The target is a DUF2384 domain-containing protein from Shewanella sp. SG41-4.

Target sequence: MTTKDEFDALLINHDDVKKEVLALFNGRCDVALEWLKETRPQLMGVSPSSIIDTDKQRVLDLIFQIKTGDIS

Starting antibody Fv, with heavy chain (HC) and light chain (LC) each numbered sequentially: VH: QVQLQQPGAELVKPGTSMKLSCKASGYTFTDFYIHWVKQRPGQGLEWIGMIRVSKGSAKYNENFKSKATLTVDKSSSTAYMQFSSLTSEDSAVYYCVRLGDAYPGQIASLKYWGQGTTLTVSS VL: DIVLTQSPASLAVSLGQRATISCRASESVFLDLLNILHWYQQKPGQPPKLLIFRANLLESGIPVRFSGSGSRTDFTLTINPVEADDVATYYCHQNSKLPSTFGSGTKLEIK

Computed backbone of the complex, before any changes:
């Protein structure tokens, strides 16, 4: 499975997150995939990918905080 | 075209309060934060704080928390910074600034600057 | 607070030569796989102007003779070749951790 295929599979029902995370990383799906899979202190130690199906808004809120510099 | 309009100069006496304005145009005011930056003559840049226009909520550099209050008036698309009890240490140029566009990824950068207000606090 | 240390404080460079400006952060500005470190040019009587965002991305309308490099704590702005219009003060800026902070500035002159 290629990086692109894994990225697309992870976000198959999440076009909103897909758009936002690609914008964040200038279209680089390899970097975006790494970001989605890594655990984040801002998410209480879980990864964006682990909660995207159950609490997508927390993932979108995190992306917004990064975009705006409004950390915490 | 994004513009932030500030008055060019203000002359005030020590111990007074005053409110600096920053009129935004050319974009949807509530979609962006407004940042404020201080620059003393011949010196570097110091971040004062930022305000999330949509919510009216602000975060401050601790060094300015007792000095400055950030507010917005959504109906006039204007951001304000209010000073408490001015001193000569407050004499500086004050800029309001909007972040760069989220697309294509100008994230957390200070792109659109007002021309600055030169504040002179003098007896 | 993240302290940004710029060097040198001033720099004199001949027209057509390379100028190199350093910015060192007291802690990493690498957040969520992004280096949240920006470069600005400021000429007297003007507000700062964004040159480079996120360490190495060139702002629209900025000449390609400006470039940025580095990661985490060590960053470099390069101007090559230097032209007369580049006489200004240059600042690095981090927005990875509040409070947002700026470097002390580097004044570029033509010798």
């Amino acid at each position: 499975m290629t990086t692109k295929d894994e990225f697309d599979a992870l976000l198959i029902n999440h076009d909103d997150v897909k758009k936002e995370v690609l914008a964040l990383f200038n279209g680089r799906c390899d970097v975006a995939l790494e970001w989605l899979k890594e655990t984040r202190p801002q998410l209480m130690g879980v990864s964006p990918s682990s909660i995207i199906d159950t609490d997508k808004q927390r993932v979108l809120d995190l992306i917004f905080q990064i975009k705006t510099g409004d950390i915490s | 075209q994004v513009q932030l309009q500030q008055p060019g100069a203000e002359l005030v006496k020590p111990g007074t309060s005053m409110k600096l304005s920053c009129k935004a145009s050319g974009y949807t005011f509530t979609d962006f934060y407004i940042h404020w930056v201080k620059q003393r003559p011949g010196q570097g840049l110091e971040w004062i704080g930022m305000i999330r226009v949509s919510k009216g909520s602000a975060k401050y550099n601790e060094n300015f928390k007792s000095k400055a209050t950030l507010t917005v008036d959504k109906s006039s698309s204007t951001a304000y910074m209010q000073f408490s009890s001015l001193t000569s240490e407050d004499s500086a140029v004050y800029y309001c600034v909007r972040l760069g566009d989220a697309y294509p990824g100008q994230i957390a950068s200070l792109k659109y600057w007002g021309q600055g207000t030169t504040l002179t606090v003098s007896s | 607070d993240i302290v940004l240390t710029q060097s040198p404080a001033s720099l004199a460079v001949s027209l057509g030569q390379r100028a190199t400006i350093s910015c060192r952060a007291s802690e990493s500005v690498f957040l969520d796989l992004l280096n949240i470190l920006h470069w600005y040019q400021q000429k007297p009587g003007q507000p700062p102007k964004l040159l480079i965002f996120r360490a190495n991305l060139l702002e629209s309308g900025i000449p390609v003779r400006f470039s940025g490099s580095g990661s985490r704590t060590d960053f470099t702005l390069t101007i090559n070749p230097v032209e007369a219009d580049d006489v200004a003060t240059y600042y690095c800026h981090q927005n990875s951790k509040l409070p947002s902070t700026f470097g002390s500035g580097t004044k570029l002159e033509i010798k």

All structures and binding effects described here are computed, not measured.

In the first trial, isoleucine in place of HC Arg52 appears to impair predicted binding. This CDR-H2 mutation trades a long, charged side chain for a branched hydrophobic one. Neither version settles into a reliable pose, so no contact explains the decline, and the starting design remains the baseline.

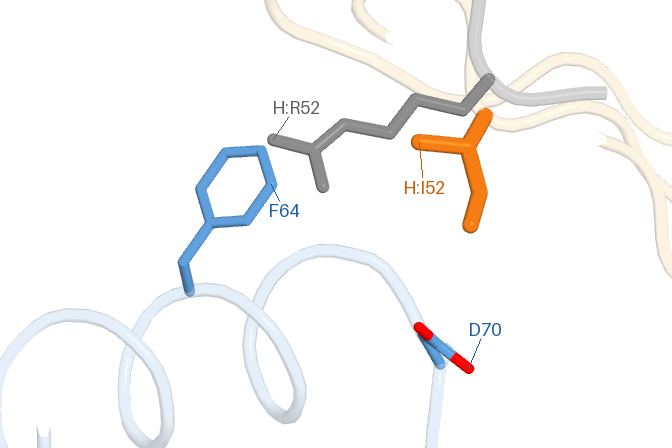
Isoleucine in place of HC Arg52 near target Phe64 and Asp70, with the old side chain gray, the new one orange and target residues blue. Dashes in these pictures mark polar contacts in a single prediction; the description keeps to bonds found in a majority of the models.

When glycine is introduced in place of HC Tyr33, predicted binding declines. CDR-H1 gives up an aromatic ring and a hydroxyl and may become more flexible, but both poses are too uncertain to show which matters. Tyrosine stays.

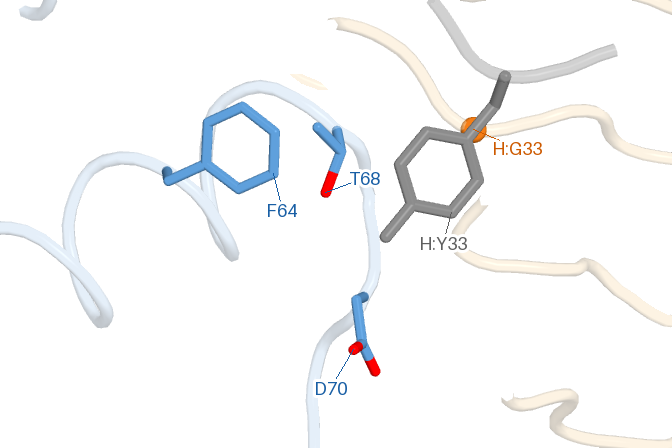
Glycine in place of HC Tyr33, with target Phe64, Thr68 and Asp70.

With valine in place of HC Ile107, modelled binding gets better. The complex now takes a credible pose, with this CDR-H3 valine resting against Ile66 on a target helix. Both are hydrophobic, and having one carbon fewer may let the loop seat more easily. This variant becomes the baseline.

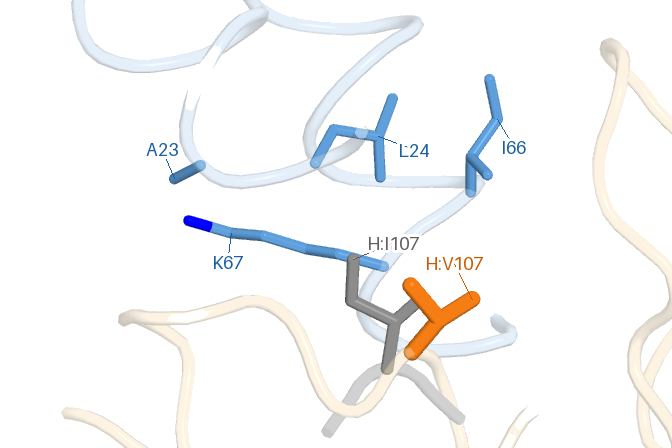
Valine in place of HC Ile107, with target Ala23, Leu24, Ile66 and Lys67.

Threonine in place of HC Gln106 appears highly detrimental to predicted binding. The CDR-H3 glutamine has no consistent contact with the target, yet the variant loses its defined pose. The contacts do not account for this, and the mutation is set aside.

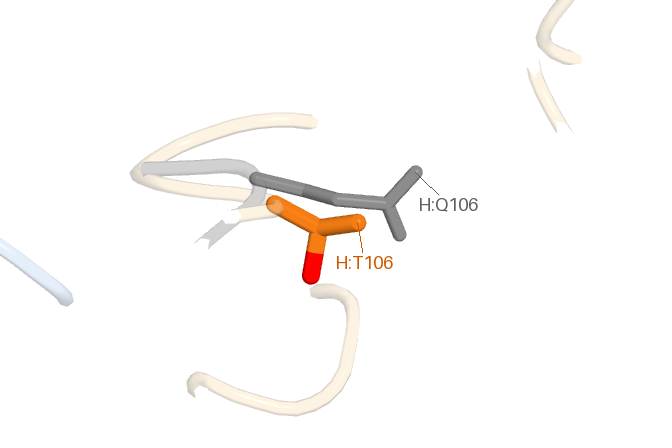
Threonine in place of HC Gln106, with no target residue close enough to draw.

The next trial assesses serine in place of HC Phe32, and computed binding is stronger than the baseline's. Neither residue makes lasting contact with the target from this CDR-H1 position, and elsewhere HC Lys59 stops packing against target Asp70. The benefit is presumably indirect. Serine is carried forward.

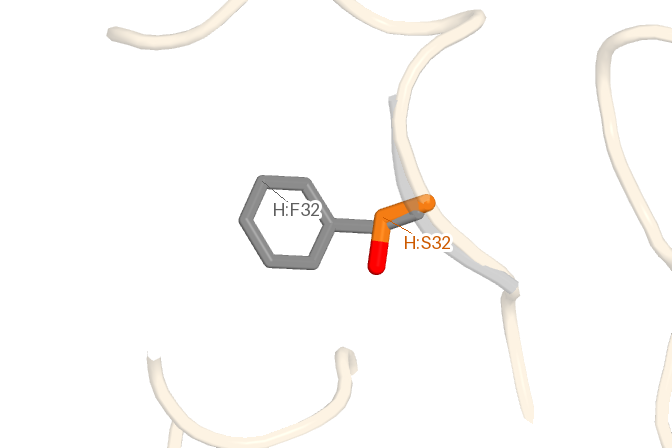
Serine in place of HC Phe32, with no target residue within drawing range.

Isoleucine in place of LC Leu33 appears to impair predicted binding severely. From CDR-L1, the leucine nestles against target Phe25, Val31, Glu34 and Trp35, a largely hydrophobic helical patch. With isoleucine, no dependable pose emerges. The two are the same size but branch at different carbons, which suggests that the patch selects for shape as well as hydrophobicity. Leucine stays.

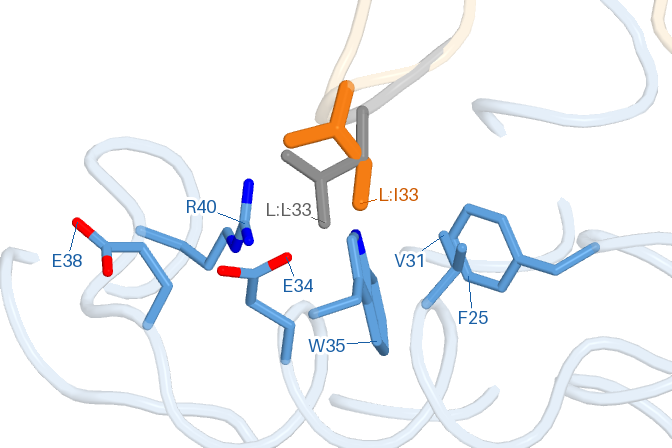
Isoleucine in place of LC Leu33, with target Phe25, Val31, Glu34 and Trp35.

When tyrosine in place of HC Val107, leucine in place of LC Asp32 and tyrosine in place of LC Leu33 enter the baseline together, modelled binding declines sharply. The pose becomes uncertain. In the baseline, LC Asp32 forms a salt bridge with target Arg40, hydrogen-bonds to Trp35 and Gln42, and lies against Ile66. Leucine cannot supply those polar bonds, and the tyrosines may crowd sites that suit smaller aliphatic residues. The blame cannot be divided, and all three are dropped.

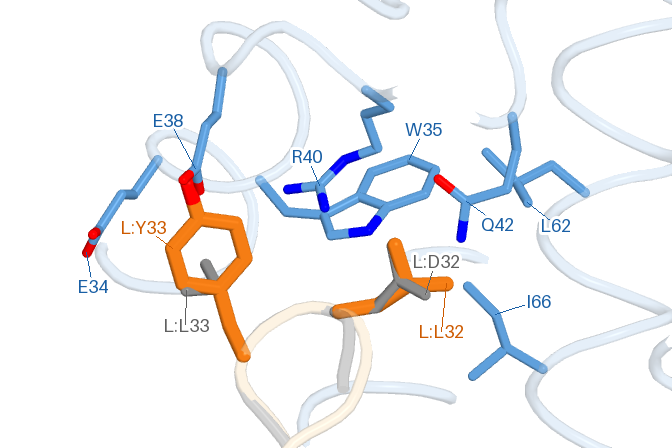
Leucine in place of LC Asp32 and tyrosine in place of LC Leu33, overlaid on the earlier design's pose, with target Glu34, Trp35, Arg40, Gln42 and Ile66.

As for isoleucine in place of LC Leu34, predicted binding stays about where it was. Both side chains lie against target Leu24 and Phe25, so this hydrophobic contact seems less particular about branching than its CDR-L1 neighbor. The baseline keeps leucine.

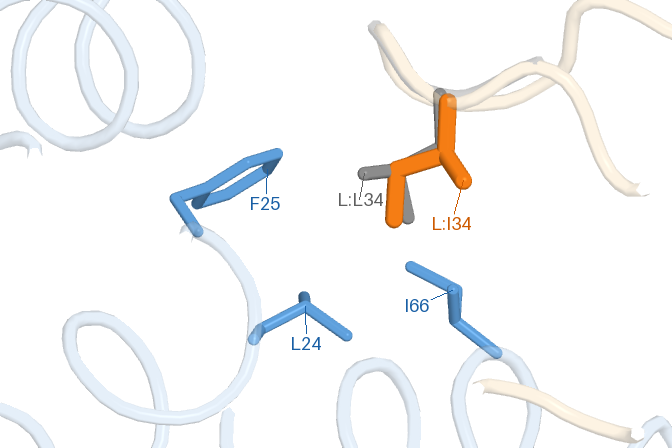
Isoleucine in place of LC Leu34, with target Leu24, Phe25 and Ile66.

Leucine in place of LC Asn95 appears largely inconsequential for computed binding. The CDR-L3 asparagine only grazes target Thr68 and Gly69. Leucine packs against Gly69, and HC Val107 picks up target Lys67, but a glycine offers little surface to bury, which may explain the lack of gain. Asparagine is retained.

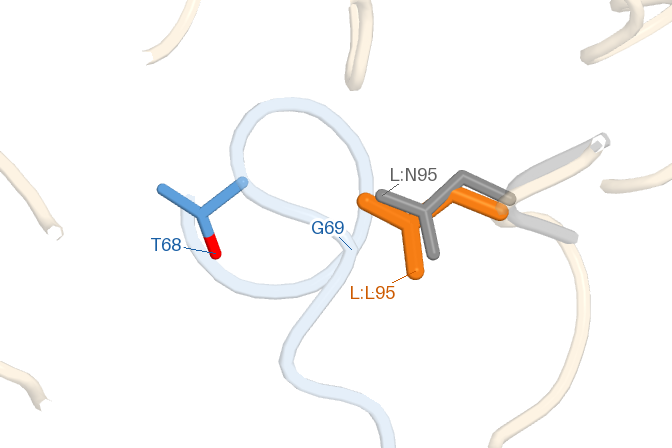
Leucine in place of LC Asn95, with target Thr68 and Gly69.

The following trial assesses serine in place of LC Leu33, and predicted binding is far weaker than the baseline's. Serine still touches target Phe25 but no longer reaches Val31, Glu34 or Trp35. A small polar residue probably leaves the patch unfilled. Together with the isoleucine result, this points to a need for both leucine's bulk and its shape, and leucine stays.

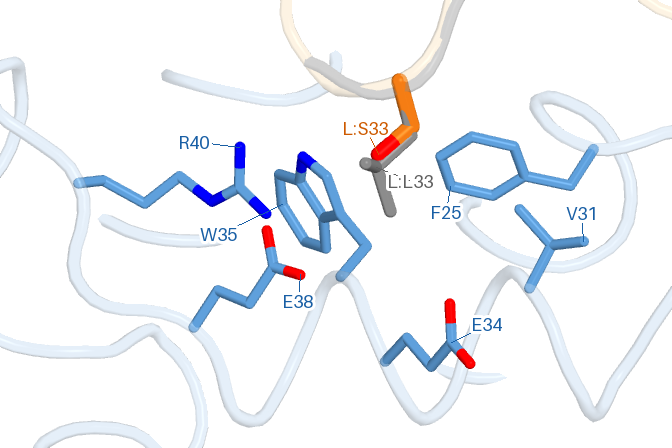
Serine in place of LC Leu33, with target Phe25, Val31, Glu34 and Trp35.

Glutamine in place of HC Ala108 appears to impair modelled binding greatly. It preserves alanine's main-chain hydrogen bond with target Lys67, adds a bond to the backbone of Ile66, and packs against Thr68 and Gly69. However, HC Gly105 loses its main-chain bond with target Ala23. The larger residue may push CDR-H3 out of position, at a cost the new contacts cannot repay. Alanine is kept.

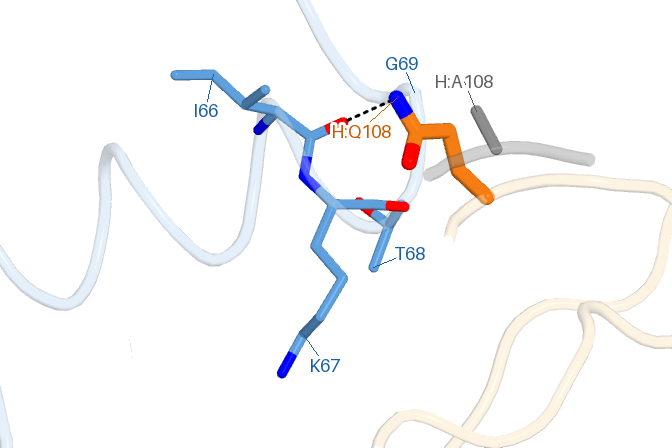
Glutamine in place of HC Ala108, with target Ile66, Lys67, Thr68 and Gly69.

When serine is introduced in place of HC Gly105, predicted binding improves. The main-chain bond with target Ala23 persists, the new side chain meets Lys67, and the backbone of HC Ala102 gains a hydrogen bond to that same lysine. These gains seem to outweigh the loss of HC Val107's contact with target Ile66 and LC Arg54's bond to the target Leu24 backbone. Serine may also steady CDR-H3, being less flexible than glycine. It joins the baseline.

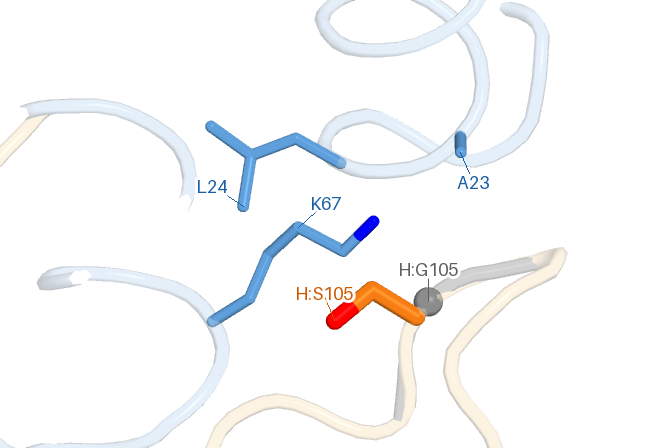
Serine in place of HC Gly105, with target Ala23, Leu24 and Lys67.

With serine in place of HC Ala102, arginine in place of HC Pro104 and glycine back in place of HC Ser105, computed binding gets much worse. Position 102 now packs against target Lys67 without its backbone bond. Arginine only brushes target Asn26, where proline skimmed both Ala23 and Asn26, and the glycine makes no bond to Ala23. HC Tyr103 also loses its hold on target Lys19 and Glu20. HC Val107 regains target Ile66 and adds Lys67, and LC Arg54 recovers its bond to target Leu24, but these do not compensate. The CDR-H3 tip has probably shifted, though no single mutation can be blamed. None is kept.

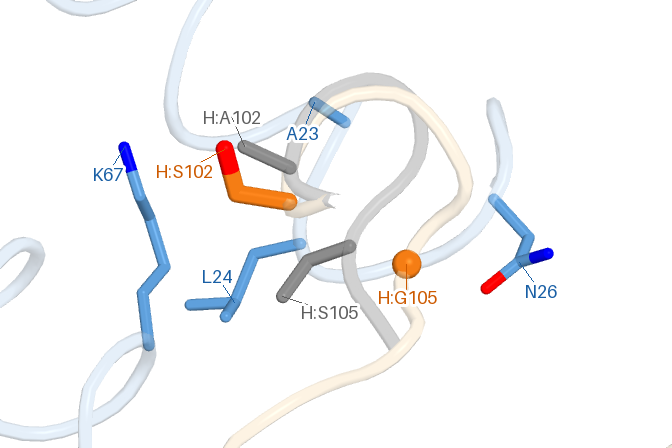
Glycine in place of HC Ser105 and serine in place of HC Ala102, with target Ala23, Leu24, Asn26 and Lys67.

The combination of serine in place of HC Tyr33, phenylalanine in place of HC Met50 and leucine in place of HC Tyr103 appears very detrimental to predicted binding. No reliable pose remains. In the baseline, HC Tyr33 lies against target Phe64, Thr68 and Asp70 and hydrogen-bonds to Asp70, which HC Met50 also touches. HC Tyr103 covers target Lys19, Glu20 and Ala23 and hydrogen-bonds to Glu20. Each tyrosine thus offers a broad ring and a hydroxyl suited to an acidic partner, a pairing neither replacement supplies. That plausibly contributes, although the mutations are not separated, and the baseline stands.

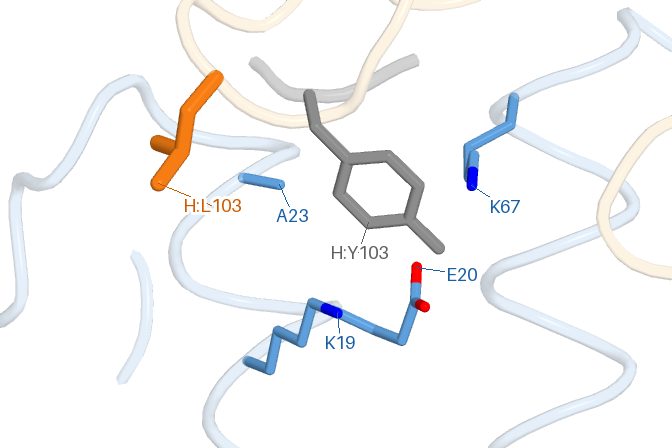
Leucine in place of HC Tyr103, with target Lys19, Glu20, Ala23 and Lys67.

The next trial assesses isoleucine in place of HC Leu99, threonine in place of HC Gln106 and lysine in place of LC Arg54, and modelled binding is stronger than the baseline's. In CDR-L2, arginine barely reaches target Leu24, Phe25 and Asn26, whereas lysine hydrogen-bonds to Asn26 and the Leu24 backbone. Isoleucine keeps leucine's contact with target Thr68, and position 106 still has no regular partner. Elsewhere, HC Ala108 gains packing against target Thr68 and LC Leu98 against Ile71, while LC Asp32 stops packing against Trp35. Lysine's bonds are a plausible source of the gain, but no variant isolates them. Threonine's cost when tried alone evidently depends on context or is offset here. All three are carried forward.

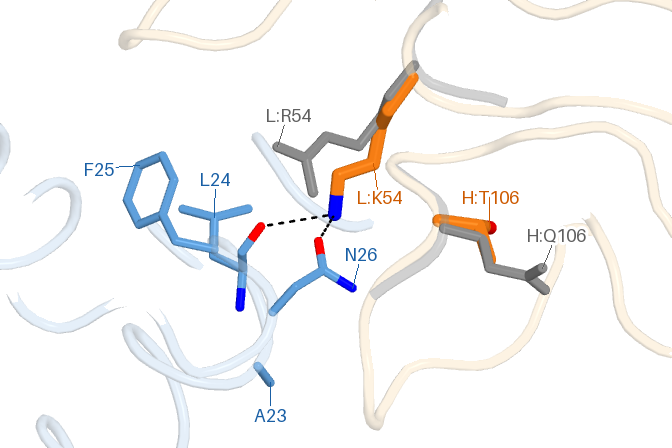
Lysine in place of LC Arg54 and threonine in place of HC Gln106, with target Ala23, Leu24, Phe25 and Asn26.

This is the best design overall, with a confidently modelled interface and far better predicted binding than the start. It carries HC Ser32, Ile99, Ser105, Thr106 and Val107, along with LC Lys54.

Final sequence: VH: QVQLQQPGAELVKPGTSMKLSCKASGYTFTDSYIHWVKQRPGQGLEWIGMIRVSKGSAKYNENFKSKATLTVDKSSSTAYMQFSSLTSEDSAVYYCVRIGDAYPSTVASLKYWGQGTTLTVSS VL: DIVLTQSPASLAVSLGQRATISCRASESVFLDLLNILHWYQQKPGQPPKLLIFKANLLESGIPVRFSGSGSRTDFTLTINPVEADDVATYYCHQNSKLPSTFGSGTKLEIK

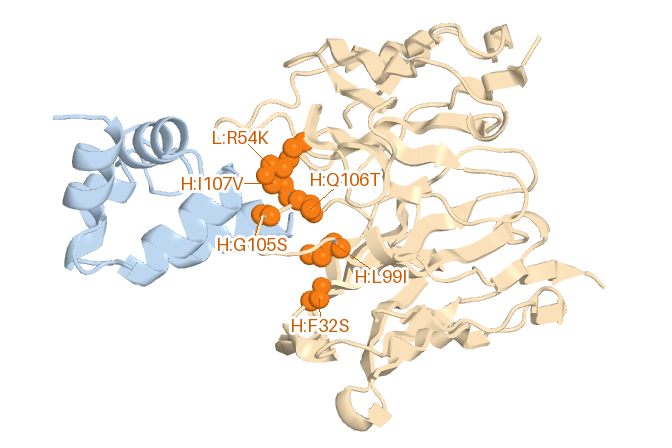
The whole final complex, with the target pale blue, the binder pale orange and side chains that differ from the start as orange spheres.

Against this target, the predictions favor a closely fitted CDR-H3 with small side chains: valine at HC 107 against target Ile66, serine at HC 105 with its backbone bonded to Ala23, and alanines at HC 102 and 108 with theirs bonded to Lys67. They also favor leucine at LC 33 for the target patch around Phe25 and Trp35, while LC 34 accepts leucine or isoleucine.

The preferred model surrounds these with polar contacts, whose individual worth is less certain. LC Asp32 pairs with target Arg40, Trp35 and Gln42, and LC Lys54 with Asn26 and the Leu24 backbone. HC Tyr103 bonds to target Glu20, and HC Tyr33 and Lys59 engage Asp70, with HC Arg52 packing against Phe64.

The predictions argue against shrinking or rebranching LC Leu33, enlarging HC Ala108, stripping out the tyrosines or reworking the CDR-H3 tip wholesale. Extra contacts alone do not ensure better computed binding, and residues with no steady target contact, such as HC 32 and 106, can still change the outcome.